The target is a ferredoxin from Bacillota.

Target sequence: MGKQINLLYFSATDTTAKVLKGIAQGMGSQAKIYDITLPSGREKEISFDKNDLVIVGAPVYAGRIPAFITEYFSKVKGNNTAAVFIALYGNRDYDDALLELKDTFEKNGFVSVAAGAFIGEHSISRKIAYNRPDEEDIKIANNFGAGIMEKLEAVSDLSNIPAIGVKGNYPYRELHPMIPIKPDTNDDCIYCGICSESCPMAAISFDDPKEIDDTKCIRCNSCVKKCPQNAKEFNNEEMKKRAEVMIANLGHIRKEPELFI

Starting nanobody, numbered sequentially along the chain: QVQLQESGGGLVQPGGSLRLSCAASGFTVEDYFMSWVRQAPGEGREWVSSIGIVDGRTYYADSVKGRFTIARDNVKNTLYLLMDSLKSDDTAVYYCARFDLRLPPADASWGQGTQVTVSS

Backbone model:
């Protein structure tokens, strides 16, 4: 009897969700969605059992999984539960993030079946990994899903599943405090509330969408991409200069997904 | 299988009132960012009002603030727009829209619309 497929992810700009849905499509089964992108999605206690397969997805920030995401994931409980780990990164490097994701769930009753690092369009600039994940990435995700099902079908008991190793180091690379930076909001704003309702950090005031808490903002670009008036933009000069350096170093490079199965 | 069906439009005099309804099926209105959008003849679509997913907060365009009230009935799975103090420039086709905030706004689901005409 097949396992229930579950997608558990943080996906501020839909790139992580797109990959996970592509993997599930390759498995040929309907998936249950656990979207933790919004703060309300992180209030629930969730648990899984031996009849579940959980595909976990998270973005890479500075070579790590963001701390608030790992804090939530550390509370998710498994009970001999099959798991697949997906890190989405912006064409530089995922460093220790995939290992960190795997380690977090293995502490909580999950059995690692497979893992992958996929590329997504970088939040700092559209010129880095533009339009990733693209059609070719989704084909890779589809095939990965089929391969995971074959691996699971090859064993009668999850205790016999071949182990996986992923790239990365422990202790994980050092997290640095984020510099307080927020987008500006221009006069094209119509106060529709879309940005406030969709902010993964609840950083945008519901009373005035132009008021953004730069100590909460993670620069995910959600509000910039979702504003129907295109009224939000990052105008910080240091961020712009960093984007220029990153474009010069990464804008011409195409990286491919790395899979561990 | 997502369906939105607007009703309650009609002809009304300036200063009058109407209540629009949007019956929804295939999803739960409480779980989505639900909106009213209107389109006057020869013009683009204009956002009017929304009710959010966080505590049911309500949002209004400046042109309707204080005159219109958005509401939902979660038992009937229906969105409402109560329009008071109607003006001739409120004349438009009014659409109910469902936005999934995890997706781009272009992926919204729309009803067929209901005509509101404010004429002396």
């Amino acid at each position: 009897m097949g396992k229930q497929i579950n997608l558990l992810y943080f996906s501020a700009t839909d790139t992580t969700a797109k990959v996970l849905k592509g993997i599930a499509q390759g498995m040929g089964s309907q998936a249950k969605i656990y979207d933790i992108t919004l703060p309300s999605g992180r209030e629930k206690e969730i648990s899984f059992d031996k009849n579940d397969l959980v595909i976990v997805g998270a973005p890479v920030y500075a070579g790590r999984i963001p701390a608030f995401i790992t804090e939530y994931f550390s509370k998710v409980k498994g009970n001999n539960t099959a798991a697949v780990f997906i890190a989405l990164y912006g064409n530089r490097d995922y460093d220790d993030a995939l290992l960190e994701l795997k380690d977090t769930f293995e502490k909580n009753g999950f059995v690692s079946v497979a893992a992958g690092a996929f590329i997504g369009e970088h939040s700092i600039s559209r010129k880095i990994a533009y339009n990733r994940p693209d059609e070719e990435d989704i084909k890779i995700a589809n095939n990965f899903g089929a391969g995971i099902m074959e691996k699971l079908e090859a064993v009668s008991d999850l205790s016999n599943i071949p182990a996986i190793g992923v790239k990365g180091n422990y202790p994980y690379r050092e997290l640095h405090p984020m510099i307080p930076i927020k987008p500006d909001t221009n006069d094209d704003c119509i106060y529709c509330g879309i940005c406030s309702e969709s902010c993964p950090m609840a950083a945008i005031s519901f009373d005035d969408p132009k008021e953004i808490d730069d100590t909460k903002c993670i620069r995910c670009n959600s509000c910039v991409k979702k504003c129907p008036q295109n009224a939000k933009e990052f105008n910080n000069e240091e961020m712009k200069k960093r984007a220029e350096v990153m474009i010069a170093n990464l804008g011409h490079i195409r990286k491919e997904p790395e899979l561990f199965i | 299988q997502v369906q939105l069906q607007e009703s309650g439009g009609g002809l009304v005099q300036p200063g009058g009132s109407l209540r629009l309804s949007c019956a929804a099926s295939g999803f739960t209105v409480e779980d989505y960012f639900m909106s009213w959008v209107r389109q006057a003849p020869g013009e683009g679509r204009e956002w009017v009002s929304s009710i959010g997913i966080v505590d049911g907060r309500t949002y209004y365009a400046d042109s309707v603030k204080g005159r219109f009230t958005i509401a939902r009935d979660n038992v009937k799975n229906t969105l409402y727009l109560l329009m008071d103090s109607l003006k001739s420039d409120d004349t438009a086709v009014y659409y109910c829209a469902r936005f999934d905030l995890r997706l781009p706004p272009a992926d919204a689901s729309w009803g067929q619309g209901t005509q509101v005409t404010v004429s002396s």

All structures and shifts in binding described here are computed, and none has been measured.

With V54I+P104T, the predicted association with the target improves greatly. In the binder's CDR2, I54 keeps valine's backbone hydrogen bond to target E197 and its contacts with E197 and F206. In CDR3, P104 has no lasting partner, whereas T104 lies against target T13 and K225. Binder L101 also gains contact with target I194, although binder D55 comes near the like charge of target E197. The wider reach of CDR3 may explain the gain, but neither change is tested alone. Both are carried forward.

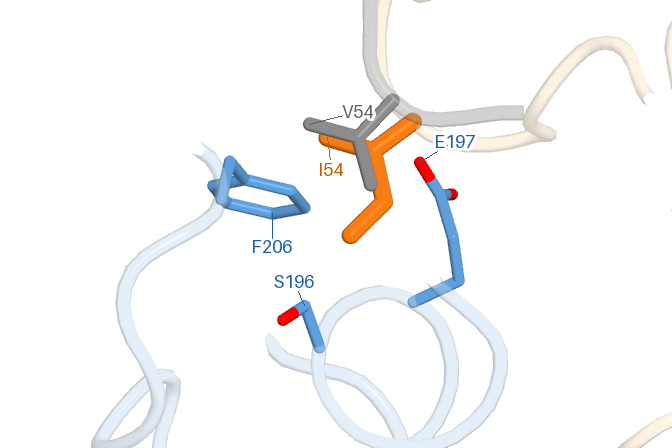
V54I beside target S196, E197 and F206, with the old side chain gray, the new one orange and target residues blue. In every panel, a dashed line is a polar contact in that particular model; the text follows the consensus of the predictions, so the two can differ.

For G52Y+I53K+L101Y+R102W, the computed verdict is strongly detrimental. The mutant cannot be placed reliably on the target, so only the old contacts offer clues. Binder G52 grazes target E197, the backbone of binder I53 hydrogen-bonds to the same glutamate, and binder L101 rests against target I194 and S198. Tyrosines at 52 and 101 could crowd these sites, though any of the four changes may be responsible. None is kept.

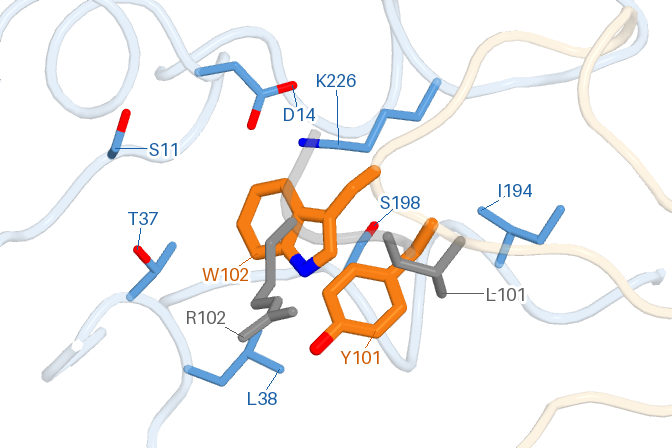
L101Y and R102W, with target residues including D14, I194, S198 and K226.

F33S+I54T+L101F+T104H yields a binder expected to grip the target far less firmly than the best design so far, and it is set aside. No dependable pose emerges. Binder F33 normally covers target I194 and E197, and binder I54 meets target F206, so serine and threonine plausibly remove useful nonpolar surface. The rings introduced at 101 and 104 may also fit poorly where smaller side chains already reach the target.

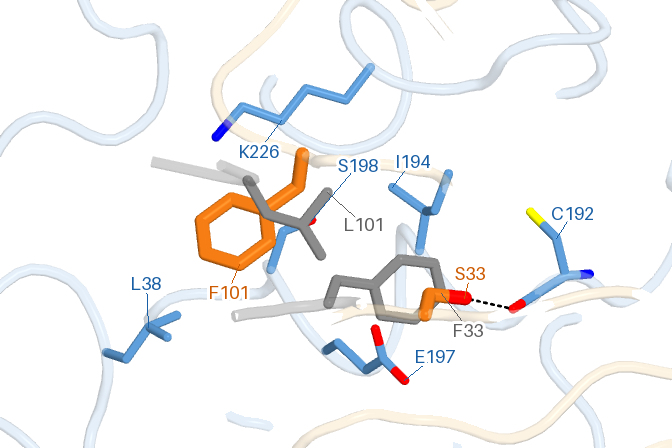
L101F and F33S, with target residues including C192, I194, E197 and S198.

Relative to the best design so far, I53L+Y59N+R102Y+T104D greatly weakens the modelled association and is dropped. The mutant's position on the target is uncertain. Before the change, binder Y59 lies across target C192, G193 and E197 and hydrogen-bonds to the glutamate. Asparagine is probably too short to do both jobs, although its effect cannot be separated from the others, which include a new charge where binder T104 meets target T13 and K225.

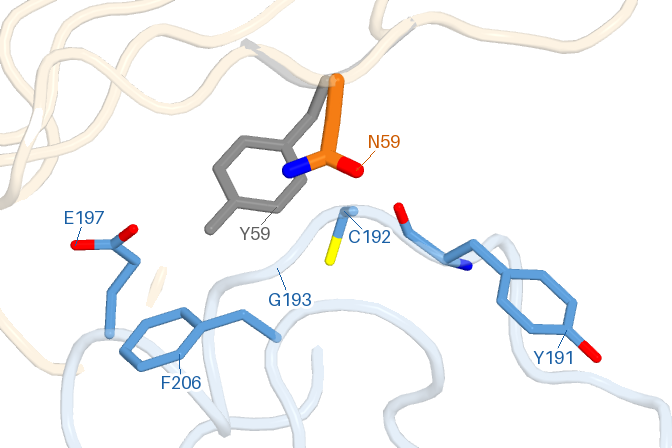
Y59N laid onto the earlier design's pose, near target Y191, C192, G193, E197 and F206.

The L101P+L103S mutant, modelled with the target, appears to be a much weaker binder and is not retained. It has no trustworthy pose. In the best design so far, L101 touches target I194 and S198 and makes a backbone hydrogen bond to target K226, while binder L103 leans on target D14. Proline restricts the backbone and serine gives up most of leucine's surface, so the pair may disturb both the shape and the packing of CDR3.

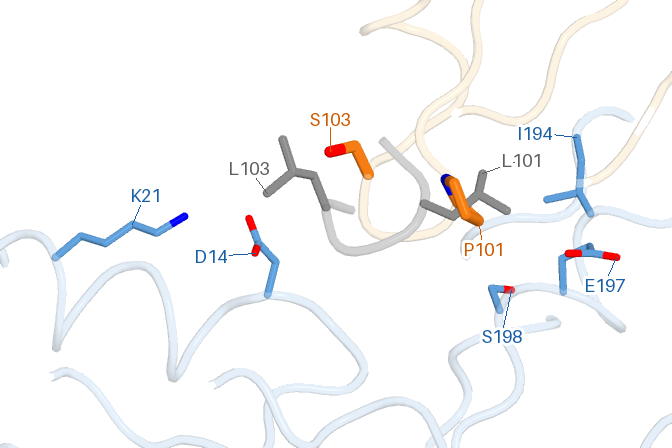
L101P and L103S, with target D14, K21, I194, E197 and S198.

With F33Y, the association is predicted to improve. The ring of this CDR1 residue still sits against target I194 and E197, and the added hydroxyl forms a hydrogen bond to the backbone of target C192. Because the change stands alone, that bond is the likely source of the gain: tyrosine adds a polar anchor while preserving the aromatic contact. This mutant becomes the best design so far.

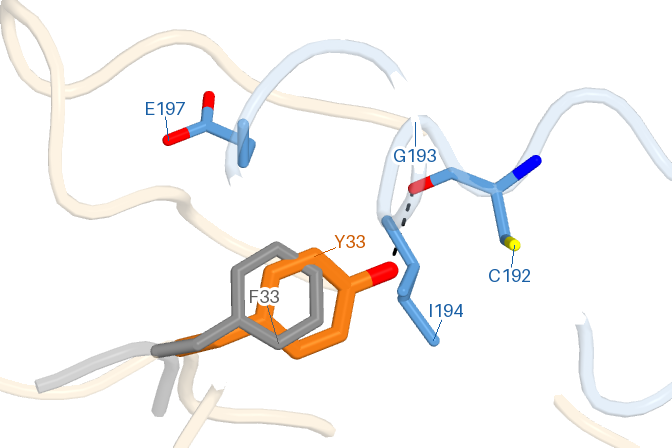
F33Y beside target C192, G193, I194 and E197.

For Y59L, the prediction is strongly detrimental. Leucine touches target F206 but abandons tyrosine's contacts with target C192, G193 and E197, including the hydrogen bond. The effects spread: binder R57 loses a salt bridge with target D207, and binder I54 and P105 part from target F206 and K226, respectively. New contacts from binder F99 to target I194 and from binder T104 to target K225 evidently do not compensate. Hydrophobicity alone seems insufficient at 59, and tyrosine stays.

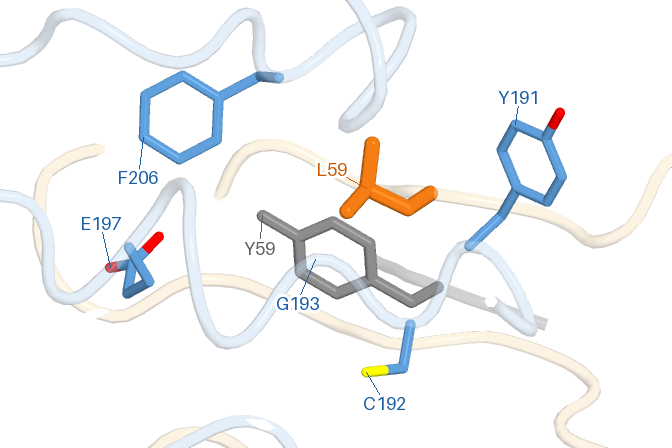
Y59L beside target Y191, C192, G193, E197 and F206.

R102L yields a binder predicted to hold the target less firmly than the best design so far. The arginine only brushes target D14, D35 and K226, whereas leucine settles against target D35 and L38. Binder T104 gains contact with target T13 and K225, and binder P105 loses target K226. A positive charge near two aspartates may be worth more than closer nonpolar contact, even without a steady salt bridge. R102 is kept.

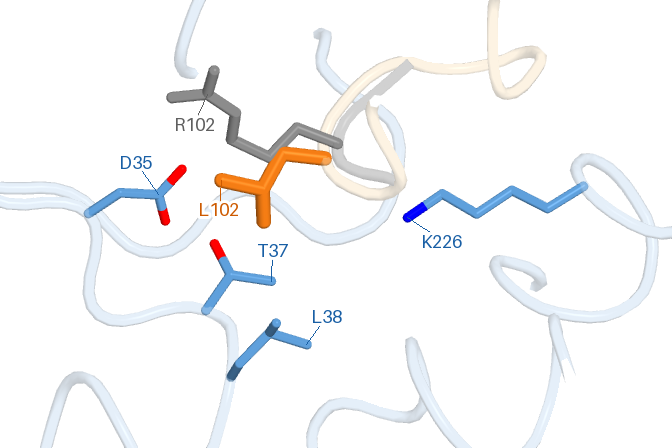
R102L beside target D35, T37, L38 and K226.

Relative to the best design so far, G52N+I54K+R57H+R102Q weakens the computed association and is discarded. The binder adopts a different pose, in which K54 forms a salt bridge with target D93, and N52 and Q102 merely skim target K255 and H176. The hold of binder I54 on target E197 and F206 is gone, as is that of binder R57 on target F206 and D207, and H57 finds no stable partner. The new ion pair apparently does not repay the loss of the original site.

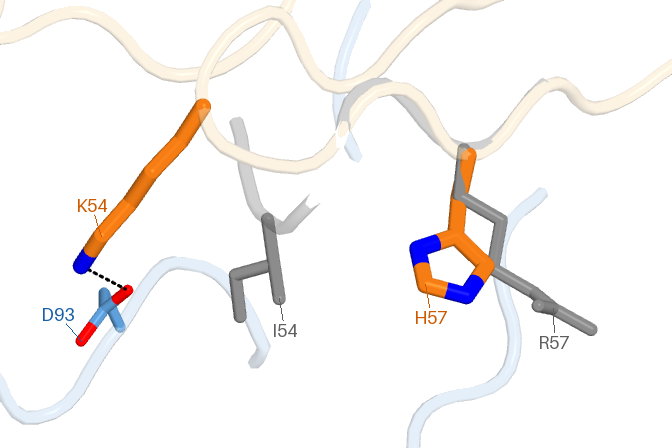
I54K and R57H with target D93, the old binder laid onto the new pose.

Modelled in the complex, Y33F+I54L+L103V+P105I seems to bind much more weakly, and it is not adopted. F33 lacks the hydrogen bond to target C192. L54 keeps its backbone bond to target E197 and its contact with F206 but no longer packs against the glutamate. V103 still meets target D14, while I105 trades target K226 and P228 for I194. The missing hydroxyl probably contributes, given the result of F33Y alone, but the shares of the other changes are unknown.

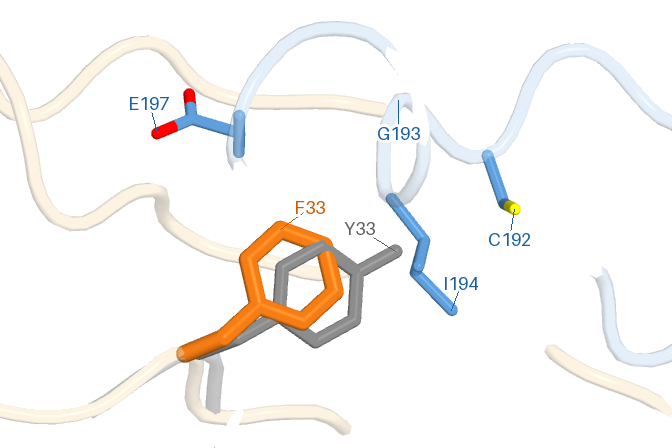
Y33F beside target C192, G193, I194 and E197.

With G52D+L101D+R102W+P105A, the predicted association deteriorates sharply, and the changes are dropped. No reliable complex is obtained. In the best design so far, G52 and L101 both lie by target E197, so aspartates there could be repelled by it. D101 would also bring a charge against the nonpolar target I194. The other changes remove the arginine near target D14 and D35 and the proline that meets target K226 and P228.

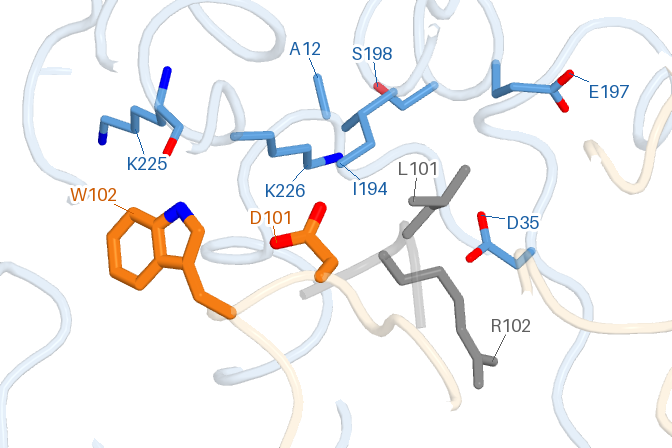
R102W and L101D laid onto the earlier design's pose, with target residues including D35, I194, E197 and K226.

For G52K alone, the computed verdict is strongly detrimental. Lysine might look like a natural partner for nearby target E197, yet the mutant finds no convincing pose. Space is the likelier constraint: having no side chain, G52 may let the backbone of binder I53 and I54 approach the glutamate, or permit a loop shape that other residues resist. Glycine is retained.

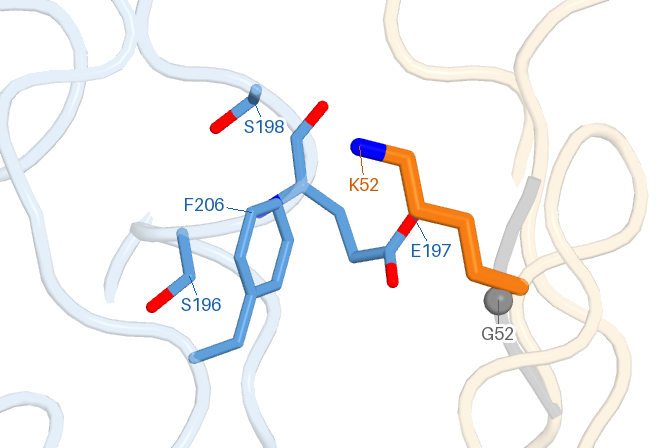
G52K laid onto the earlier design's pose, near target S196, E197, S198 and F206.

E30S+G56D+A106P+D107L yields a binder expected to grip the target more firmly than the best design so far. Positions 30, 56 and 107 make no lasting contact before or after, but P106 reaches target K226, which alanine does not. Binder T104 gains contacts with target T13 and K225 and a hydrogen bond to the T13 backbone. Meanwhile, binder L101 releases target E197 and S198, and binder P105 releases target K226. Proline may set CDR3 in a more favorable shape, although no change is isolated. All four are carried forward.

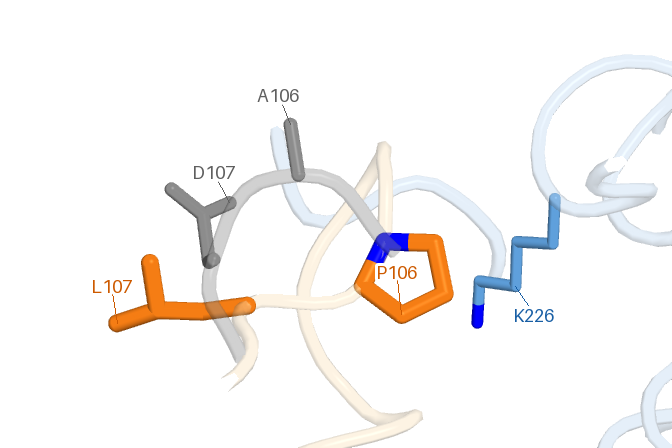
A106P and D107L with target K226, the old binder laid onto the new pose.

Relative to the best design so far, P105A weakens the predicted association. P105 only grazes target K225, and alanine makes no steady contact, so little is lost directly. Its neighbor T104, however, loses both the hydrogen bond to the backbone of target T13 and its contact with target K226, while binder L101 regains target E197 and S198. The proline probably serves to position the loop, and it stays.

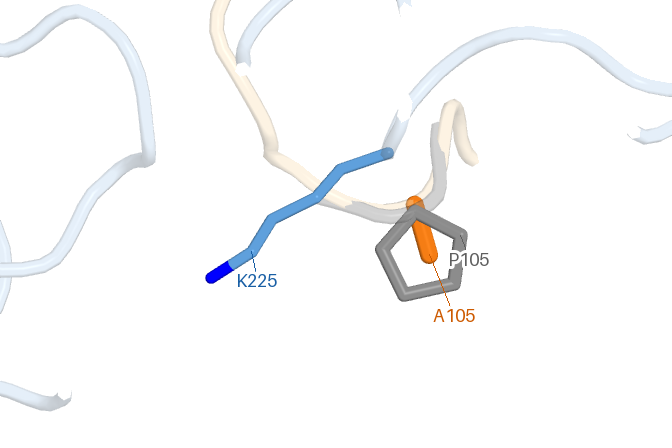
P105A beside target K225.

The Y33F+I54V+T104P+P106G mutant, modelled with the target, is seemingly a far weaker binder and is set aside. Its placement is unresolved. Three of the changes restore starting residues, removing among other things the hydroxyls at 33 and 104, positions that hydrogen-bond to the target backbone at C192 and T13. Glycine at 106 takes away the ring that meets target K226 and may loosen CDR3 as well.

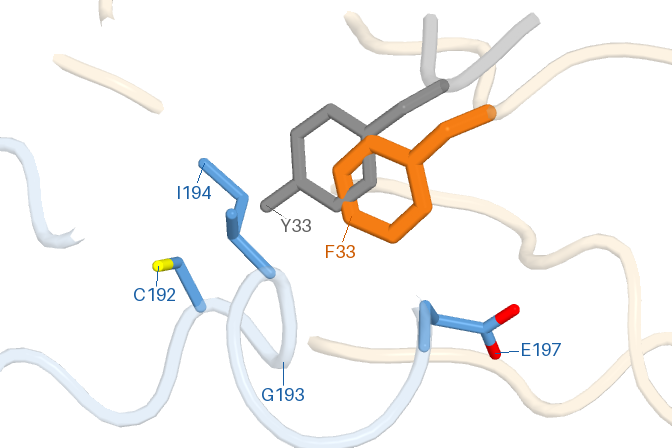
Y33F, shown with target C192, G193, I194 and E197.

With Y33G, the modelled association deteriorates greatly, and tyrosine is kept. No credible pose is found. Glycine removes both the hydroxyl that bonds to target C192 and the ring that covers target I194 and E197. Since earlier designs with phenylalanine still settle on this site, the ring appears to supply the basic fit, which the hydroxyl then improves.

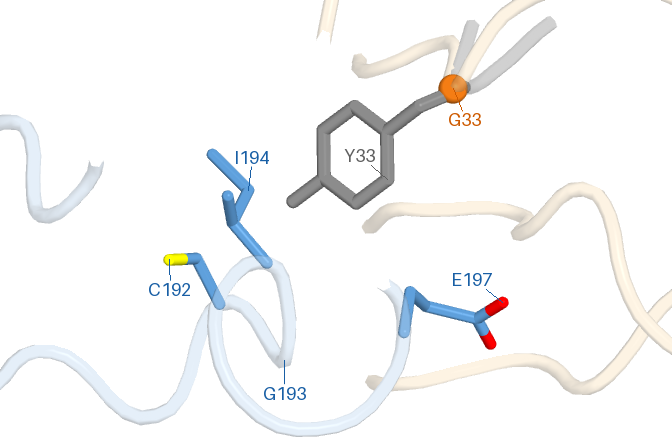
Y33G, shown with target C192, G193, I194 and E197.

For Y33F+G52V, the predicted effect is strongly detrimental, and neither change is kept. F33 contacts target G193, I194 and E197 but makes no bond to C192. V52 now presses on target E197, while binder I54 loses its backbone hydrogen bond to that residue and its packing against both it and target F206. Binder W47 gains contact with target Y191. Valine seems to wedge CDR2 away from the target, adding to the likely cost of the lost hydroxyl.

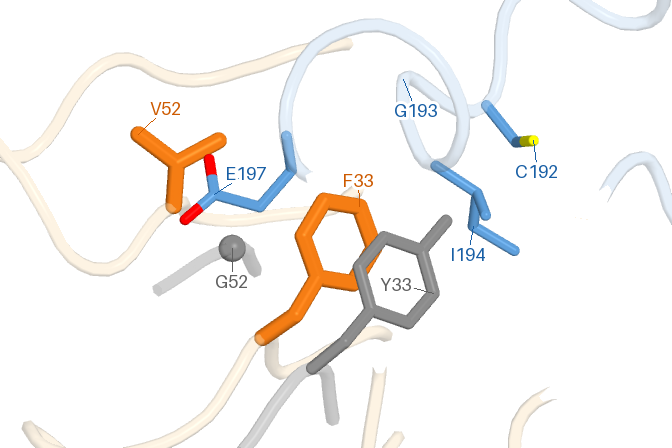
Y33F and G52V beside target C192, G193, I194 and E197.

The best design overall carries E30S+F33Y+V54I+G56D+P104T+A106P+D107L. It is predicted to bind far better than the starting nanobody, and its interface is modelled with confidence.

Final sequence: QVQLQESGGGLVQPGGSLRLSCAASGFTVSDYYMSWVRQAPGEGREWVSSIGIIDDRTYYADSVKGRFTIARDNVKNTLYLLMDSLKSDDTAVYYCARFDLRLTPPLASWGQGTQVTVSS

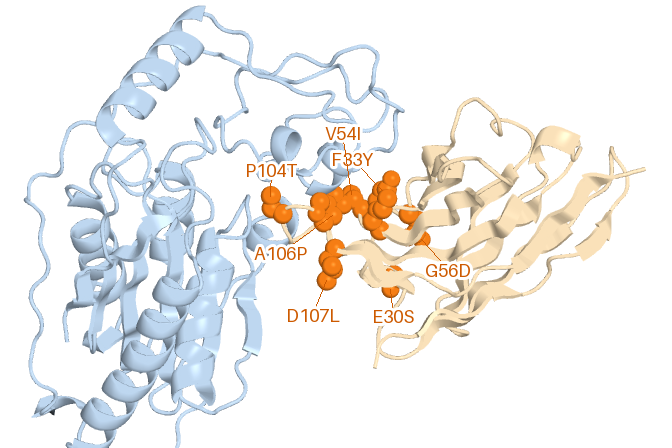
The whole final complex, with the target pale blue, the binder pale orange and the side chains that differ from the start as orange spheres.

The predictions favor a binder that surrounds the target's stretch from C192 to E197 with both packing and hydrogen bonds. Tyrosine suits binder positions 33 and 59, where it offers a broad ring and bonds to target C192 and E197, respectively. Glycine at 52 appears to leave room for the backbone at 53 and 54 to reach the same glutamate. Around this center, a nonpolar isoleucine at 54 meets target F206, arginine at 57 pairs with target D207, and framework W47 covers target I190 and C192.

In CDR3, the predictions favor leucine at 101 against target I194, with its backbone bonded to target K226, along with arginine at 102 and threonine at 104 by target T13, K225 and K226. Prolines at 105 and 106 probably support that arrangement, although the evidence for 54, 57, 101, 104 and 106 comes only from combined changes. The predictions disfavor every side chain tried at 52, the loss of either tyrosine, leucine in place of R102, and alanine in place of P105, even though G52, R102 and P105 have little direct contact with the target.